The binder covered a largely helical surface of a 3-dehydroquinate dehydratase family protein from Lactobacillus iners, where hydrophobic side chains lay among acidic and other polar ones. It was a nanobody of 114 residues, numbered here sequentially along the chain, as is the target. All structures and binding effects were computed, and would need experiments to confirm them.

Target sequence: MQNYEEIIFNNLEKRKVIINQKTTEPEIIAQALKCNNLSQMMEWRIDYYEHATEIDRLLALNQQIHQQAPQLQILTTFRSQKLGGKTELCSEDAYLNLVELLINFNFGTAIDIELDHTPDRVNDLIKKAKNKHLLIREYHN

Starting nanobody: QVQLQESGGGLVQAGGSLRLSCAASGSLSPGFVMGWYRQAPGKQREFVAISSDVIINYAGSVKGRFTISRDNAKNTVYLQMNSLEPEDTAVYYCNVLDIYGQYWGQGTQVTVSA

Modelled complex:
Amino acid sequence: MQNYEEIIFNNLEKRKVIINQKTTEPEIIAQALKCNNLSQMMEWRIDYYEHATEIDRLLALNQQIHQQAPQLQILTTFRSQKLGGKTELCSEDAYLNLVELLINFNFGTAIDIELDHTPDRVNDLIKKAKNKHLLIREYHN
Amino acid sequence: QVQLQESGGGLVQAGGSLRLSCAASGSLSPGFVMGWYRQAPGKQREFVAISSDVIINYAGSVKGRFTISRDNAKNTVYLQMNSLEPEDTAVYYCNVLDIYGQYWGQGTQVTVSA
């Protein structure tokens, strides 16, 4: 059974996504291929990935997903631990830097941004995402 | 607590080549990547290339002309820049990327004359 969720993008647009909470690279890719075959948008919960803090492996996995599922629309989400995520980061700066990386390296067609962080940094991330024409899920408590 | 030292910049005619290098020292977290960014006058800093044991990636504007490589024993990254164009003129910054953020060198000037 697929894990579906309704998500509001840009504070206006509702879409259904299939949630990918897999932990290993083969499982994450297999779920992405399933979503691609179904022509369904996928939310990639990066915080479930067992190597989420190893930036080289994260970038390599993103490249593999795009190569194998080139038409897949992806909401990339790193859920911070304070909001129930599965990977501990040492600082707020680490969260913000990771989200910036996801935007800069084109991980998906949509990006999740938690609002309960340094306002200037959050605003900069939103601006970067808009400049890249990403759909934005603004997440808050 | 990562320190970066770049070298290899200079002046070159269009069509020419340069090779940049950057050595990293200090505490690096597992899964870090090294790379290059550049900033032309009046523009924002932009991505050029990254490298690790697992991935190599390039900006579209330099793909096929620039080659990044690494010496893991020395934590040193190189950027071979071929077929240089005046649009490649910029300060080139060495970069280390890990989960705690980005670390930057002081930059090395590359100038490509017509």

At the start, all three binding loops touched the target. In CDR1, Gly31 made backbone-to-backbone hydrogen bonds with target Ile55 and Asp56, and Val33 rested against the same pair. In CDR2, Ser52 and Val54 met target Asp56, while the binder's own Ile55 lay on target Leu59 and Ala60. In CDR3, Leu97 covered target Ile55, Leu101 and Phe105, Ile99 sat against target Thr53, Leu89 and Leu98, and Tyr100 reached target Cys90 and Asn97. This design was the first incumbent, the best so far, on which each trial was built.

## Trial 1: G31M/I99A

The model suggested that G31M/I99A left affinity far lower than before. No reliable pose emerged, so only the old contacts offered clues. Alanine may have been too short to replace Ile99 against target Leu89 and Leu98, and methionine may have disturbed the backbone pairing of binder Gly31. The starting design stayed.

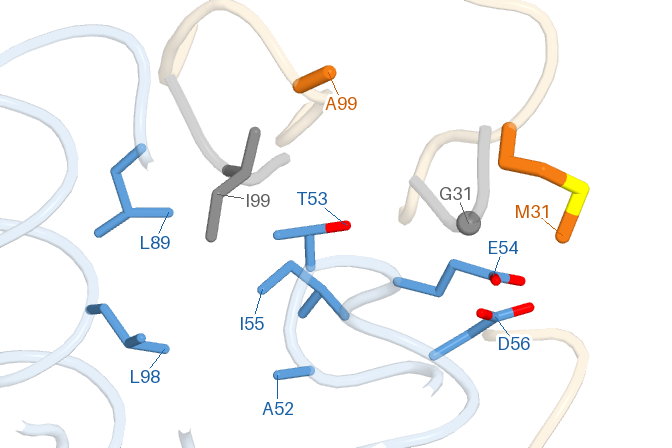
G31M/I99A is laid onto the earlier pose, with old side chains gray, new ones orange, and target residues, including Ile55, Asp56, Leu89 and Leu98, blue. Here and below, any dashes link polar atoms that lie close in one sampled model; a bond that most other predictions lack is treated as absent in the text.

## Trial 2: I55Y/D98K

For I55Y/D98K, predicted binding was about steady. Tyrosine kept the contacts with target Leu59 and Ala60 and added Gln63, while lysine, like the aspartate before it, only grazed target Ile55. Binder Gly31 lost its backbone hydrogen bonds and Ile99 left target Leu89, perhaps offsetting the added contact. Neither substitution was kept.

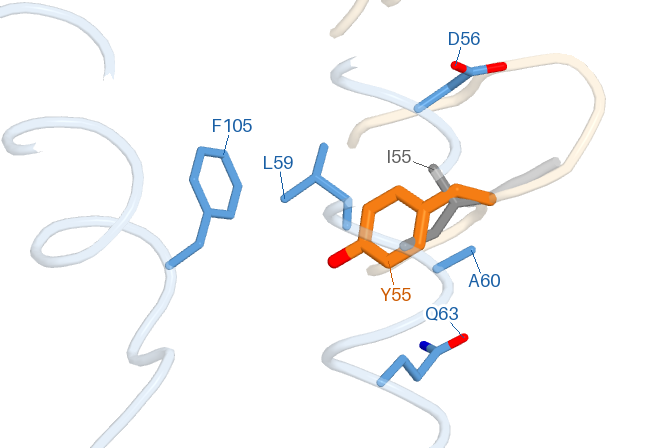
I55Y is shown beside target Leu59, Ala60 and Gln63.

## Trial 3: V33L/I99S

Once V33L/I99S was in the sequence, expected affinity was much lower, and the variant could not be placed with confidence. Serine offered a small polar group where isoleucine had met two target leucines, and the larger Leu33 may have crowded target Ile55 and Asp56. Either could have been responsible, and both were dropped.

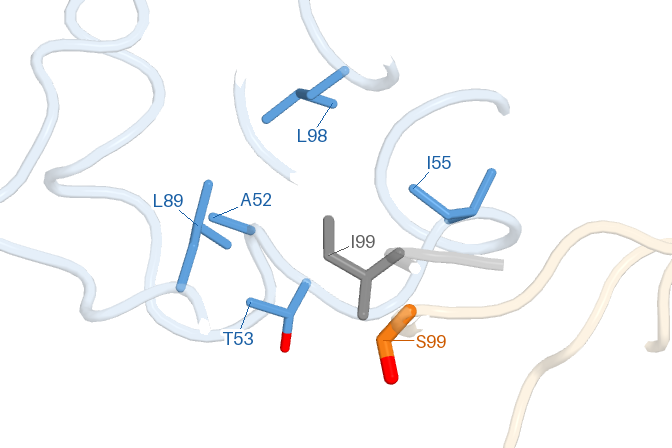
I99S is laid onto the earlier pose near target Thr53, Leu89 and Leu98.

## Trial 4: G31K/V54I

Under G31K/V54I, modelled binding was essentially unaffected. Lysine exchanged the glycine's backbone hydrogen bonds for a salt bridge with target Glu54, and isoleucine touched target Arg57 as well as Asp56. Losses elsewhere may have balanced these gains: binder Ser52 left target Asp56, binder Ile99 left target Leu89, and binder Tyr100 lost its backbone bond to target Asn97. The incumbent stood.

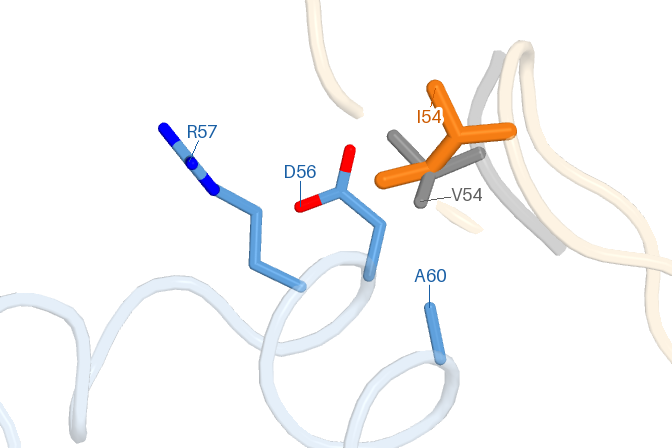
V54I is shown with target Asp56, Arg57 and Ala60.

## Trial 5: I55Q

In the prediction, I55Q rendered the binder stickier toward the target. This CDR2 position had touched target Leu59 and Ala60, and glutamine kept only Ala60. Binder Asp53 also came close to the like charge of target Asp56. These contacts did not explain the gain, but the variant became the incumbent.

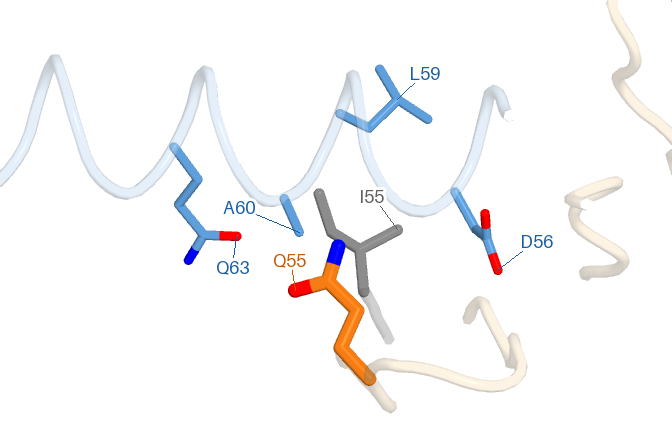
I55Q is shown among target Asp56, Leu59, Ala60 and Gln63.

## Trial 6: S52D/Q55T

Per the model, S52D/Q55T lowered affinity sharply, leaving no dependable pose. Binder Ser52 had rested on target Asp56, so an aspartate there plausibly added repulsion where binder Asp53 already faced that acid. Threonine also shortened the side chain that met target Ala60, and its share could not be separated. The pair was discarded.

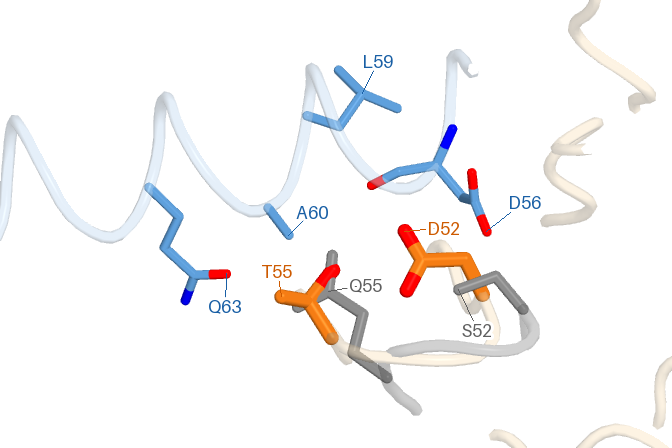
S52D/Q55T is shown with target Asp56, Leu59, Ala60 and Gln63.

## Trial 7: F32P/G101K

The model suggested that F32P/G101K left affinity far below the incumbent's, with no convincing placement. Binder Phe32 and Gly101 had only brushed target Asp56 and Asn97, respectively, so lost contacts explained little. Introducing proline and removing glycine both restrict a backbone, and may have altered the shapes of CDR1 and CDR3. Neither was retained.

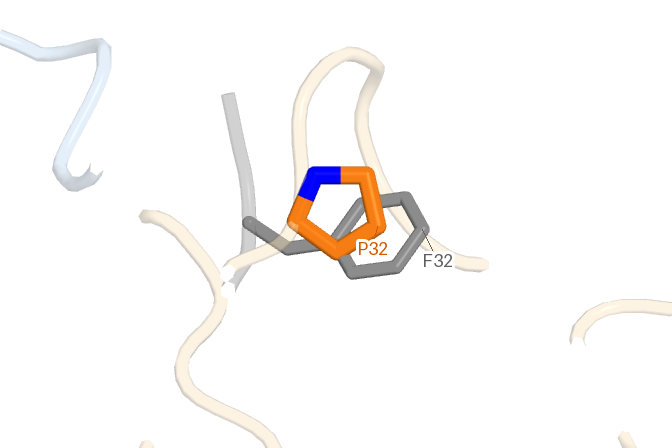
F32P is laid onto the earlier pose, with no target residue near enough to draw.

## Trial 8: P30N/S52R

For P30N/S52R, computed binding was much lower and the pose uncertain. Arginine could in principle have paired with target Asp56, but may have been too bulky for the serine's place. Binder Pro30 had lightly touched target Thr53 and Glu54, and replacing it may have loosened CDR1. The incumbent was unchanged.

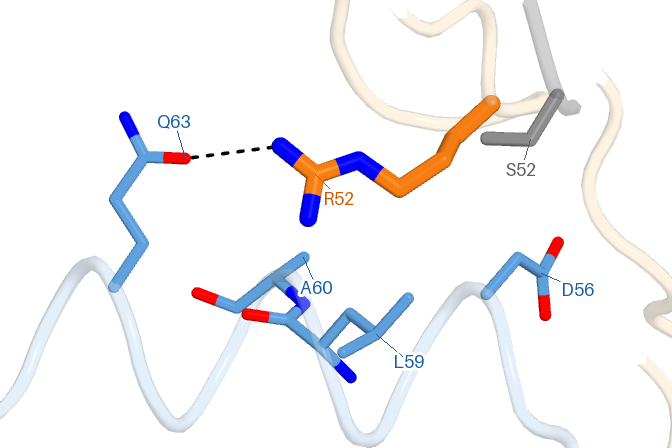
S52R is shown near target Asp56, Leu59, Ala60 and Gln63.

## Trial 9: D53S/I99L

Once D53S/I99L was in the sequence, predicted affinity was higher. In CDR2, serine replaced a like-charge encounter with target Asp56 by a hydrogen bond to it. In CDR3, where the incumbent's Ile99 lay only against target Leu98, leucine also reached Thr53 and Ile55 and made a backbone hydrogen bond to Asn97.

The pose shifted as well. Binder Val33 left target Asp56 and gained Leu101 and Phe105, framework Tyr37 bonded to target Asn104, and binder Gly31 lost its backbone pairing. Relief of repulsion and better hydrophobic fit could both have contributed, and the two substitutions were carried forward together.

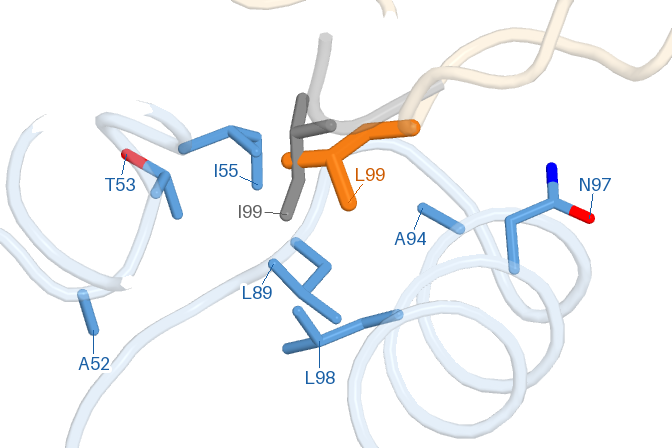
I99L is shown among target Thr53, Ile55, Asn97 and Leu98.

## Trial 10: I50F

Under I50F, modelled binding was worse. Binder Ile50 had nestled against target Asn104 and Phe105, whereas phenylalanine merely skimmed target Leu59. The pose moved, bringing binder Gly31, Val33 and Ser52 onto target Asp56, while Val33 lost target Leu101 and Phe105 and binder Tyr37 lost its bond to target Asn104. The ring was probably too large for the incumbent's fit, and isoleucine stayed.

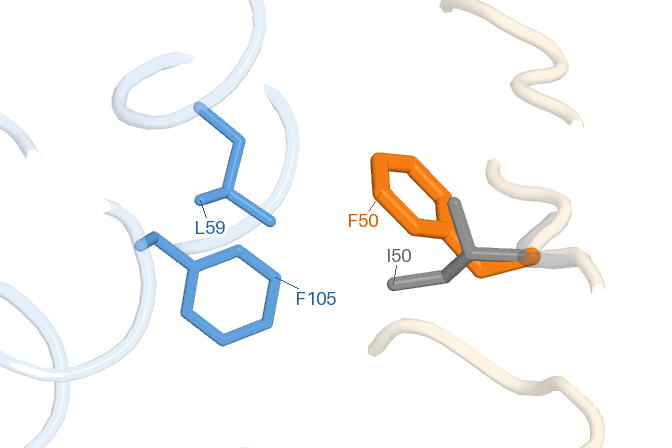
I50F is shown with target Leu59 and Phe105, the old binder laid onto the new pose.

## Trial 11: D98S

By the computed estimate, D98S made the binder stickier toward the target. Both residues at this CDR3 position formed a backbone hydrogen bond to target Asn97, so the contacts gave no explanation. Shedding a negative charge may have helped against a surface bearing several acids. The variant became the incumbent.

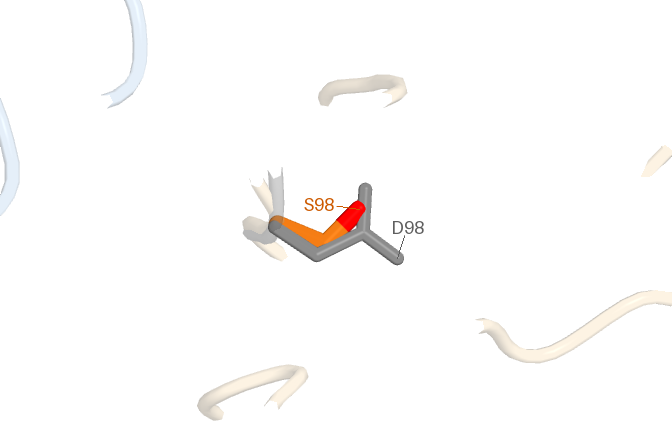
D98S is shown with no target residue close enough to draw.

## Trial 12: V33A/V54S

Per the model, V33A/V54S boosted affinity. Alanine kept target Phe105 but gave up Leu101, and serine made no lasting contact where valine had grazed target Asp56. Binder Tyr37 gained a hydrogen bond to target Glu100, and binder Phe47 and Ser52 settled on target Asn104 and Phe105, respectively, although binder Gln55 lost a hydrogen bond to target Gln63. Smaller side chains may have let the neighbouring surface approach more closely. Both substitutions were kept.

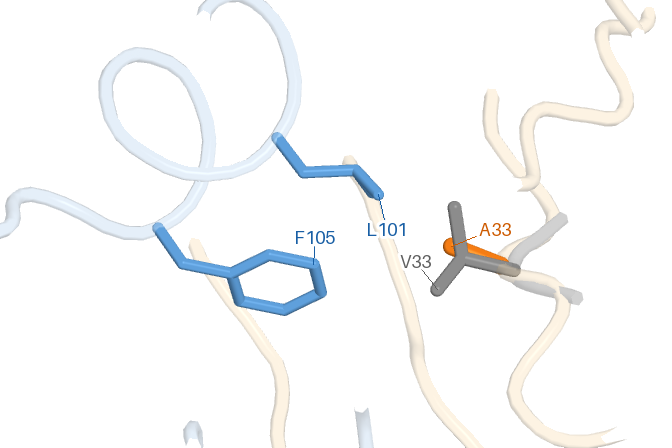
V33A is shown beside target Leu101 and Phe105.

## Trial 13: Q55I/L99I

The model suggested that Q55I/L99I, which restored two starting residues, left affinity far lower. No trustworthy pose remained. Isoleucine could not reproduce the glutamine's hydrogen bond to the backbone of target Leu59. At binder position 99, its branching nearer the backbone may have fitted target Thr53, Ile55 and Leu98 less well than leucine did. The incumbent held.

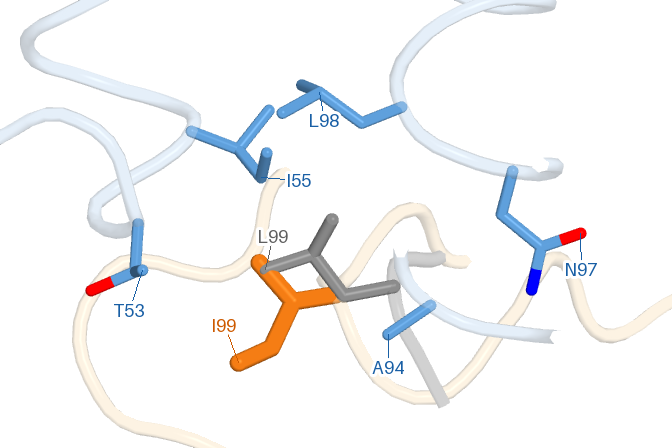
L99I is shown with target Thr53, Ile55, Asn97 and Leu98.

## Trial 14: L99G/Y100R

For L99G/Y100R, expected binding was much lower, and the complex could not be modelled reliably. Glycine removed the side chain that lay against target Thr53, Ile55 and Leu98, while arginine replaced the aromatic ring beside target Cys90 with a flexible, charged group. CDR3 probably lost much of its hydrophobic contact, and the pair was set aside.

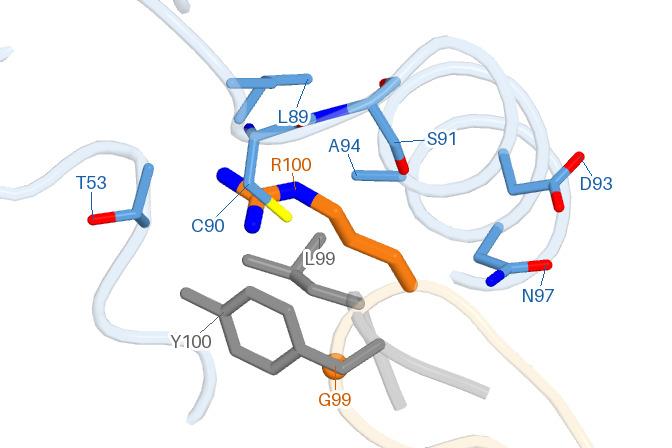
L99G/Y100R is laid onto the earlier pose near target Thr53, Leu89, Cys90 and Asn97.

## Trial 15: L99F

Once L99F was in the sequence, predicted affinity was lower. Phenylalanine kept target Thr53 and Leu98 and the backbone bond to Asn97, and it reached Leu89 and Ala94, but it lost target Ile55. Touching more residues apparently mattered less here than matching their shape, and leucine was retained.

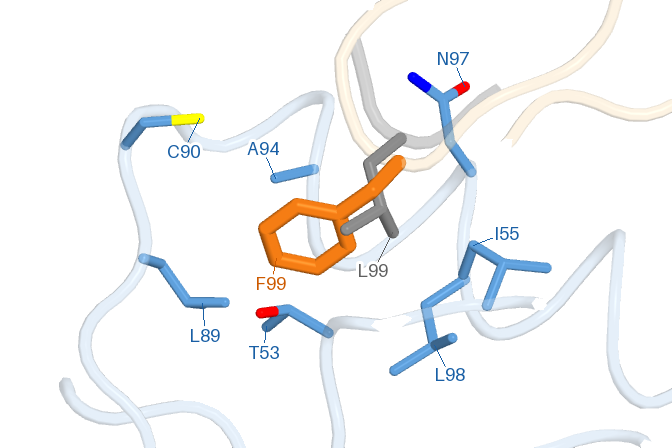
L99F is shown among target Thr53, Ile55, Leu89, Ala94 and Leu98.

## The final design

The best design came from trial 12 and carried V33A/D53S/V54S/I55Q/D98S/I99L. It was predicted to bind far better than the start, through a confidently modelled interface.

Final sequence: QVQLQESGGGLVQAGGSLRLSCAASGSLSPGFAMGWYRQAPGKQREFVAISSSSQINYAGSVKGRFTISRDNAKNTVYLQMNSLEPEDTAVYYCNVLSLYGQYWGQGTQVTVSA

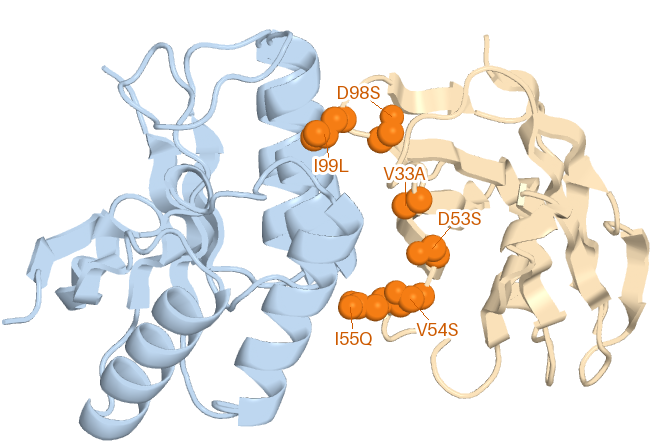
The final complex is shown with the target pale blue, the binder pale orange, and side chains that differ from the start as orange spheres.

The predictions favored a binder that covered the target's hydrophobic residues with side chains of well-matched size. Leucine suited binder position 99, against target Thr53, Ile55 and Leu98, flanked by binder Leu97 on target Leu101 and binder Tyr100 on target Cys90. Around target Phe105, the favored arrangement was binder Ile50 with small residues at 33 and 52.

Around this core, they favored neutral polar groups: binder Ser53 bonding to target Asp56, binder Gln55 to the backbone of target Leu59, and serines at binder positions 54 and 98. The substitutions at 33, 53 and 54 succeeded only in pairs, so their separate worth remained open. Framework Tyr37 bonded to target Glu100, Asn104 and Lys128, and binder Gln44, Phe47, Asn57 and Gln102 extended the interface, though none of these was varied.

The predictions disfavored phenylalanine at binder positions 50 and 99, and aspartate at 98. Less certainly, because the substitutions were paired, they argued against acids facing target Asp56, arginine at binder position 52, very small residues at 99, and adding or removing proline in CDR1.